Student: The target is a DUF2247 family protein from Saprospiraceae, possibly just one domain of it: MEAWEIDFEWLRIRHFLKDLMDQEKLPDLNNVLLLIGIRELGQAKEEWTKEEKRDLMNVAVCTLLEMEGYYQFHALDEEGWPHFEQLKPFDIKGVKDQEEWLKHKVIHYFKAKVFEDEVSVE

The starting nanobody, numbered sequentially along its chain, is: EVQLVESGGGLVQAGGSLRLSCAASGSTSSLGYMGWYRQAPGKQRVVVASITRSGRTIYSNSVKGRFTISRDNAKNTVYLQMNSLKPEDTAVYYCWLLTRTLRSYWGQGTQVTVSS

Tutor: Every structure and outcome here is a computational prediction, judged at the binding interface rather than measured.

Student: In the first round, is complex formation predicted to be favoured or disfavoured by S104→L in the binder's CDR3?

Tutor: Strongly disfavoured. S104 only grazes the target's V114, and with leucine there is no reliable binding pose. A larger, nonpolar side chain may not fit where the small serine sits.

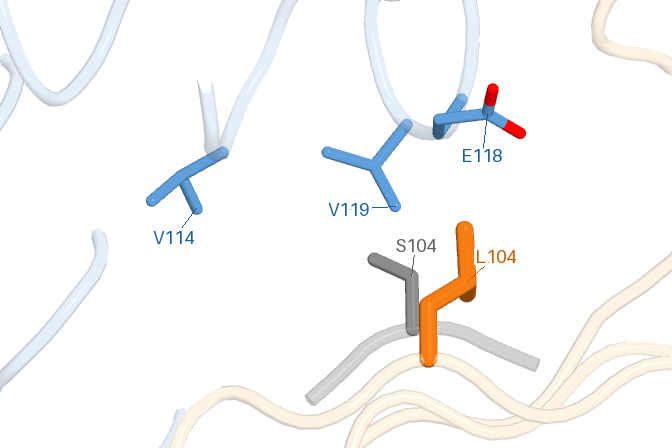
S104→L near target V114, E118 and V119, with the old side chain gray, the new one orange and target residues blue. Throughout, dashed lines are the polar contacts of just the one model drawn; the text goes by what most predictions agree on, which may be fewer bonds.

Student: Should G32→R, in CDR1, be considered a downgrade from the parent sequence?

Tutor: Yes, a large predicted downgrade. G32 lies just within reach of target L20, and the arginine variant cannot be placed with confidence. Glycine has no side chain, so arginine may crowd this spot or restrict the loop's shape.

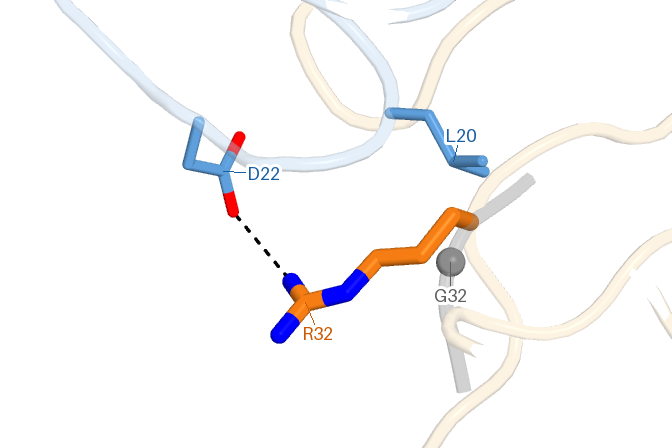
G32→R near target L20 and D22.

Student: Is predicted binding lost with T101→D in CDR3?

Tutor: Yes, it declines. Threonine rests against target I38, whereas aspartate only brushes I38 and R39, probably because a carboxylate is a poor partner for a hydrocarbon side chain. Elsewhere, binder Y33 loses its packing with target D19 and binder S54 its hydrogen bond to target D22, although binder R103 is no longer close to the like-charged target R39.

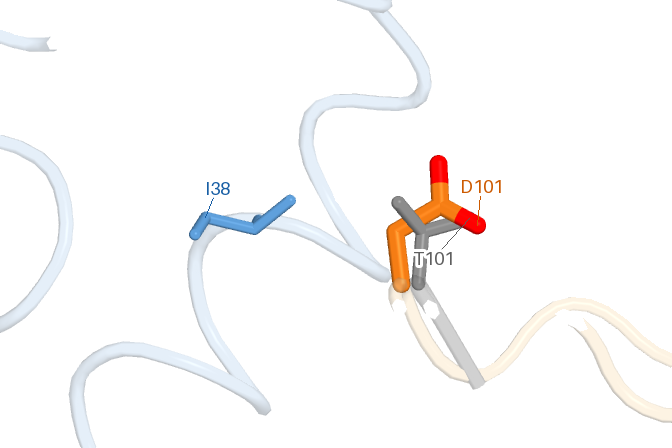
T101→D beside target I38.

Student: Does the model favour the complex with T52→K/L98→K/T101→W/S104→N, spanning CDR2 and CDR3?

Tutor: No, it is heavily disfavoured, with no dependable pose. In the parent, T52 and S104 make glancing contact with target D19 and V114, T101 meets I38, and L98 lies against F16 and L20. Putting a charged lysine on that hydrophobic pair could be costly, but four simultaneous replacements leave the cause open.

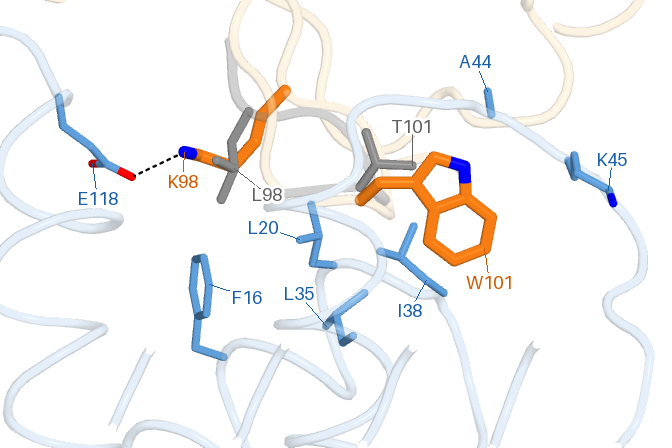
L98→K/T101→W among target residues including F16, L20 and I38.

Student: Is R56→S/R100→Y/R103→T, again in CDR2 and CDR3, a step down from the parent sequence?

Tutor: Yes, a steep one in the prediction, and no convincing complex emerges. The parent's R56 forms a salt bridge with target D19, R100 lies along L20 and M21, and R103 hydrogen-bonds to the backbone of R39. Removing three arginines may sacrifice both reach and attraction to the target's acidic residues, though their shares cannot be separated.

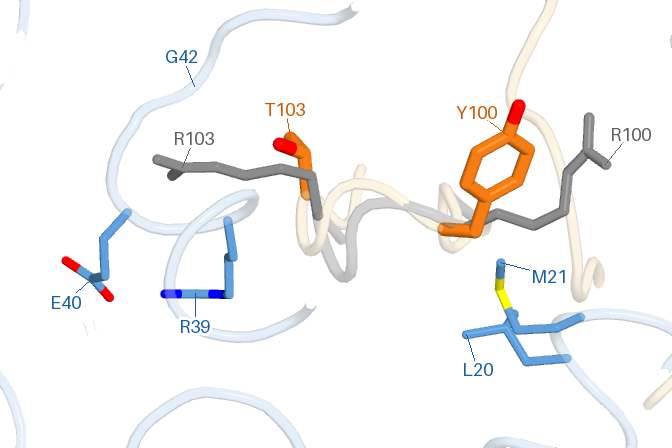
R100→Y/R103→T laid onto the parent's pose, near target L20, M21 and R39.

Student: Is binding expected to be lost with R53→K/R56→K in CDR2 together with L98→I in CDR3?

Tutor: No, predicted binding is gained, and this becomes the parent sequence. K53 grazes target D22 as arginine does, and K56 keeps the salt bridge to D19. I98 contacts F16 but gives up leucine's packing with L20. Meanwhile, binder R100 gains a hydrogen bond to the backbone of target L20 and a salt bridge with D22. These conservative replacements may let R100 settle better, but none can be credited individually.

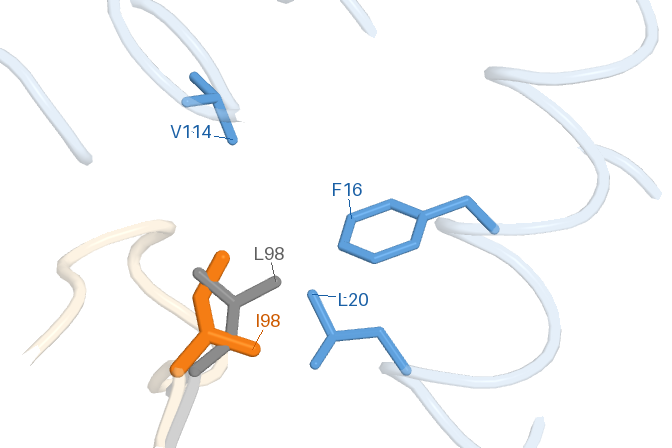
L98→I near target F16, L20 and V114.

Student: Is complex formation favoured or disfavoured by Y33→I/T99→S/T101→D/R103→F, in CDR1 and CDR3?

Tutor: Favoured in the model, so all four are carried forward. I33 loses tyrosine's hydrogen bond to the backbone of target F16 but still covers F16, D19 and L20. S99 skims L20 as threonine does, and D101 trades packing with I38 for slight contact with R39. F103 rests against R39 without arginine's like charge, which plausibly helps. Binder S104 also gains a hydrogen bond to the backbone of target V114. T101→D is unfavourable alone in the starting sequence, so here it is either outweighed or better suited to its new neighbours.

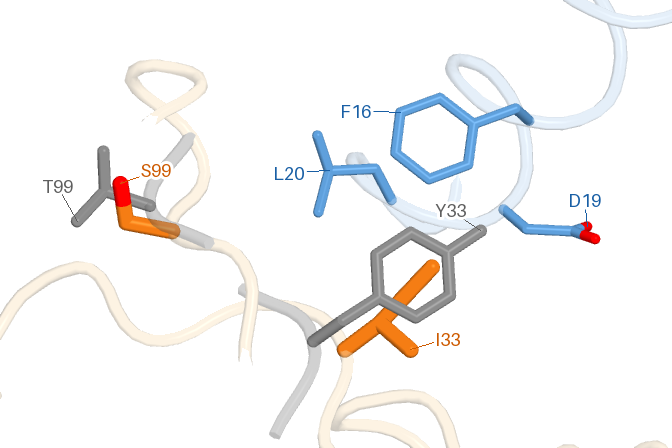
Y33→I/T99→S near target F16, D19 and L20.

Student: Would K56→R/I98→L/F103→R count as a downgrade from this parent?

Tutor: Yes, a severe predicted downgrade, without a trustworthy pose. The parent pairs K56 with target D19, I98 with F16 and F103 with R39. Restoring a positive charge beside R39 may hurt. Yet all three incoming residues make contacts in the starting design, so their effect apparently depends on the surrounding sequence.

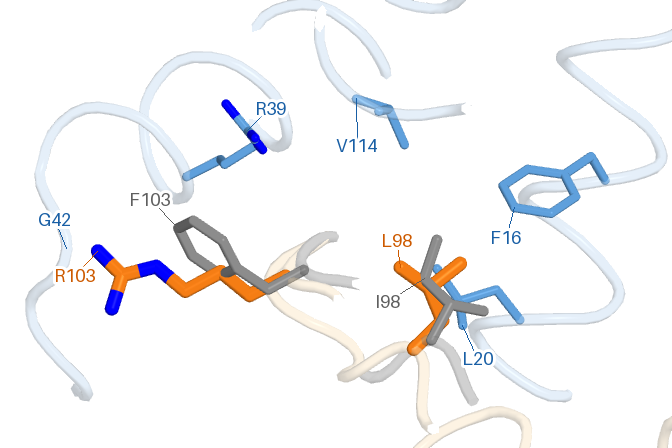
I98→L/F103→R near target F16, L20 and R39.

Student: Does predicted binding fall with I33→V/S54→N/R100→Y/L102→P, across all three CDRs?

Tutor: Yes, sharply, and the binder's placement becomes uncertain. I33 normally covers target F16, D19 and L20, while S54 and R100 both hold D22. L102 nestles among L35, R39, F110 and V114 and makes a backbone hydrogen bond to R39. Tyrosine cannot form R100's salt bridge, and proline constrains the backbone and lacks an amide hydrogen. Any of the four might contribute.

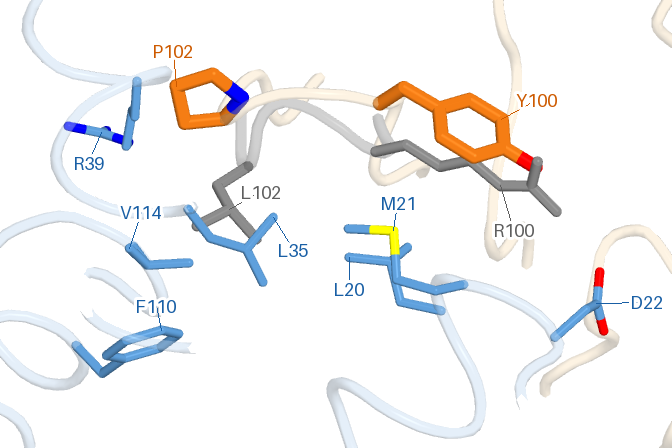
L102→P/R100→Y laid onto the parent's pose, near target L20, D22, L35, R39 and F110.

Student: What about K53→R/I58→F in CDR2 with I98→L/D101→F in CDR3: is the complex favoured?

Tutor: It is predicted to be strongly disfavoured, with no settled pose. In the parent, K53, I58 and D101 only brush target D22, D19 and R39 respectively, and I98 lies against F16. Those contacts do not explain so large a drop. I98→L also appears in round eight, but never alone, so it is only a suspect.

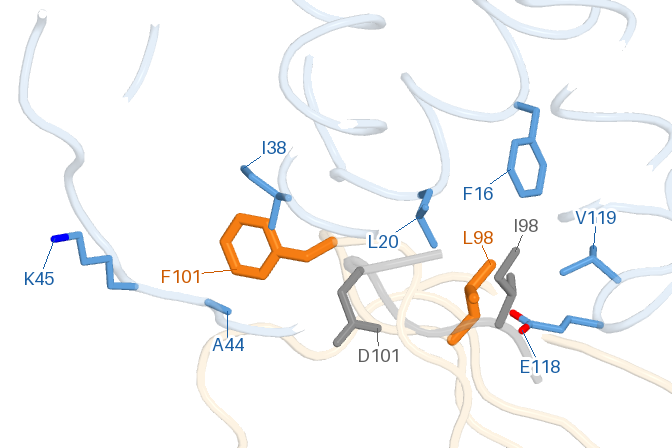
I98→L/D101→F near target F16, L20 and I38.

Student: Is S54→H, in CDR2, a downgrade from the parent sequence?

Tutor: Yes, the model makes it a major one. Histidine keeps a hydrogen bond to target D22 and adds packing against it, but the pose shifts and binder R100 loses its hydrogen bond to the backbone of target L20. The larger ring probably nudges the binder out of position, so an extra local contact need not improve the whole interface.

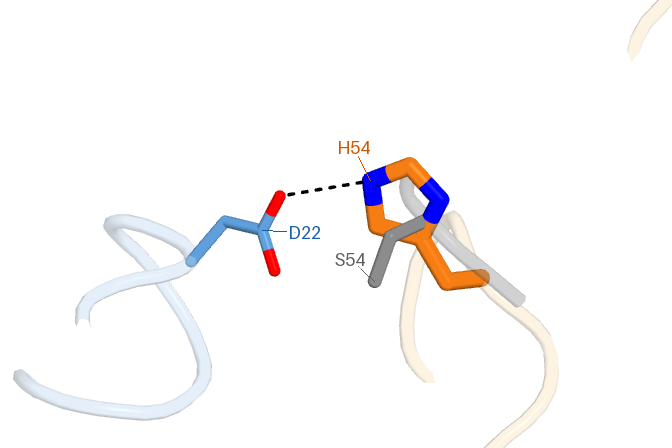
S54→H beside target D22.

Student: Is predicted binding lost with K56→F/Y59→H in CDR2 plus L102→Y in CDR3?

Tutor: Yes, it drops greatly, and no credible pose remains. Phenylalanine cannot reproduce K56's salt bridge with target D19. Y59 has no consistent target contact, while L102 occupies the patch formed by L35, R39, F110 and V114. Either the lost charge or the added bulk could matter.

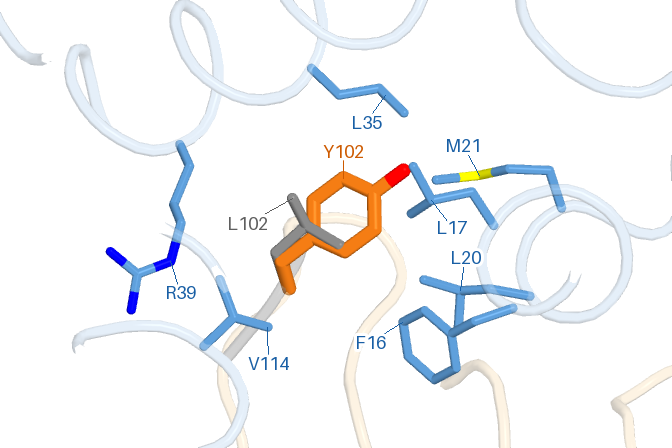
L102→Y laid onto the parent's pose, near target L20, L35, R39 and V114.

Student: And is complex formation favoured or disfavoured by L102→Y alone?

Tutor: Strongly disfavoured in the prediction, again with no reliable placement. This replacement is therefore sufficient to cause a large drop, whatever its companions in the previous round contribute. The largely hydrophobic patch around target L35, F110 and V114 seems to fit leucine but not a longer, rigid ring with a polar tip.

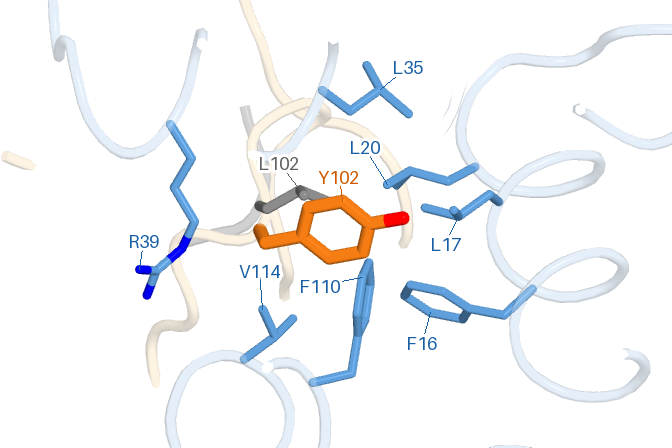
L102→Y laid onto the parent's pose, near target L35, R39, F110 and V114.

Student: Should I58→L, in CDR2, be considered a downgrade?

Tutor: No, it is essentially a lateral move in the model, and the parent sequence stays. Isoleucine only skims target D19, and leucine has no consistent target contact. Swapping similar side chains at the edge of the interface appears to matter little.

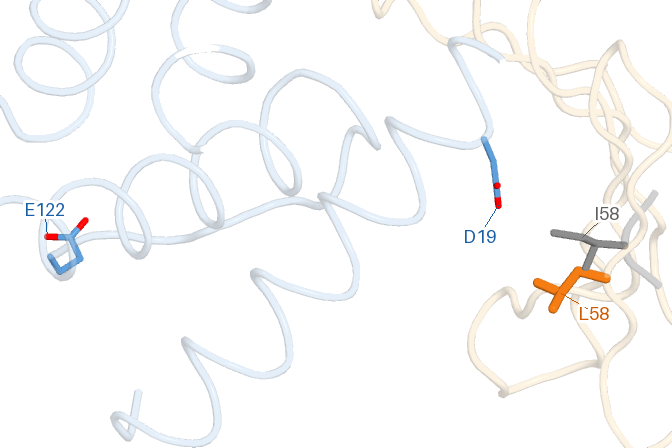
I58→L with target D19 and E122.

Student: Is predicted binding lost with I58→F?

Tutor: No, it is gained, and this variant becomes the parent sequence. Like leucine, phenylalanine makes no lasting contact with the target, so the contacts do not explain the gain. The ring might support the binder's own loop, but that is conjecture. Its presence in round ten shows how a combination can conceal a useful replacement.

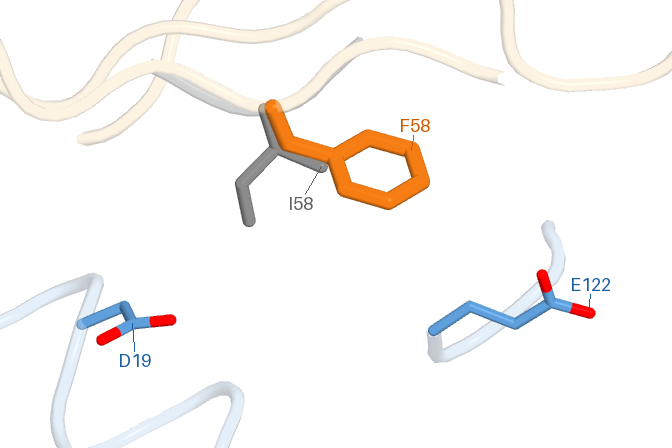
I58→F with target D19 and E122.

Student: Does the model favour the complex with G32→Y/I33→V in CDR1 and R100→F/L102→E in CDR3?

Tutor: No, it is heavily disfavoured, and the pose is unresolved. Tyrosine adds bulk where G32 grazes target L20, and valine shortens I33's reach toward F16, D19 and L20. Phenylalanine cannot make R100's side-chain bonds, and glutamate brings charge to L102's largely hydrophobic site. Each is a plausible cost, but none is isolated.

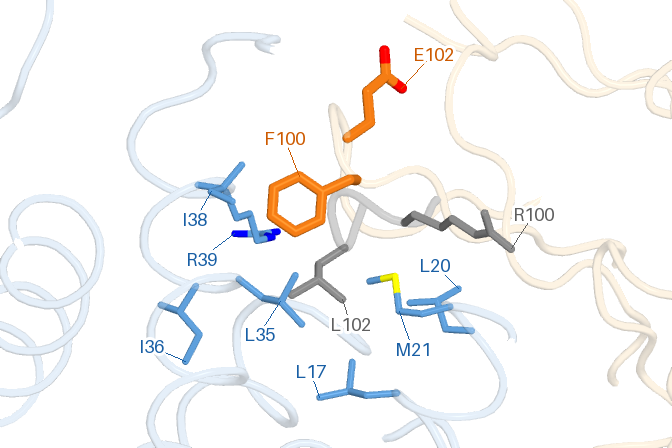
R100→F/L102→E laid onto the parent's pose, near target L20, M21, L35 and R39.

Student: Which design is best overall?

Tutor: The one from round fifteen, carrying Y33→I/R53→K/R56→K/I58→F/L98→I/T99→S/T101→D/R103→F. It is predicted to be far better than the start, with moderate confidence in its interface.

Its sequence is: EVQLVESGGGLVQAGGSLRLSCAASGSTSSLGIMGWYRQAPGKQRVVVASITKSGKTFYSNSVKGRFTISRDNAKNTVYLQMNSLKPEDTAVYYCWLISRDLFSYWGQGTQVTVSS

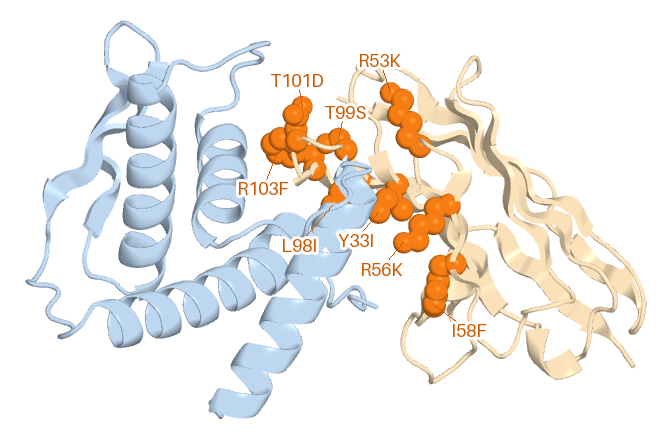
The whole final complex, with the target pale blue, the binder pale orange and side chains that differ from the start as orange spheres.

Student: What does this target want from a binder?

Tutor: The predictions favour hydrophobic contact with its helices, bordered by polar partners for its acidic residues. Binder L102 fits among target L35, R39, F110 and V114. Binder I33 covers target F16 and L20, I98 adds to the contact with F16, and the uncharged F103 rests against R39. Framework Y37 meets target V119.

For the acidic residues, the favoured design has positive side chains at binder 56 and 100, pairing with target D19 and D22, although K56 also sits near the like-charged target K18. Small hydroxyl-bearing residues complete the network: binder T52 and S54 hydrogen-bond to target D22, and S104 to the backbone of V114. Phenylalanine is preferred at binder 58 for reasons the contacts leave open.

The predictions argue most directly against added bulk at binder 32, 54, 102 and 104, where each single replacement tried is very costly. Removing the positive charges at 56 or 100, or restoring one at 103 in the later designs, also looks unfavourable, though that evidence comes only from combined replacements.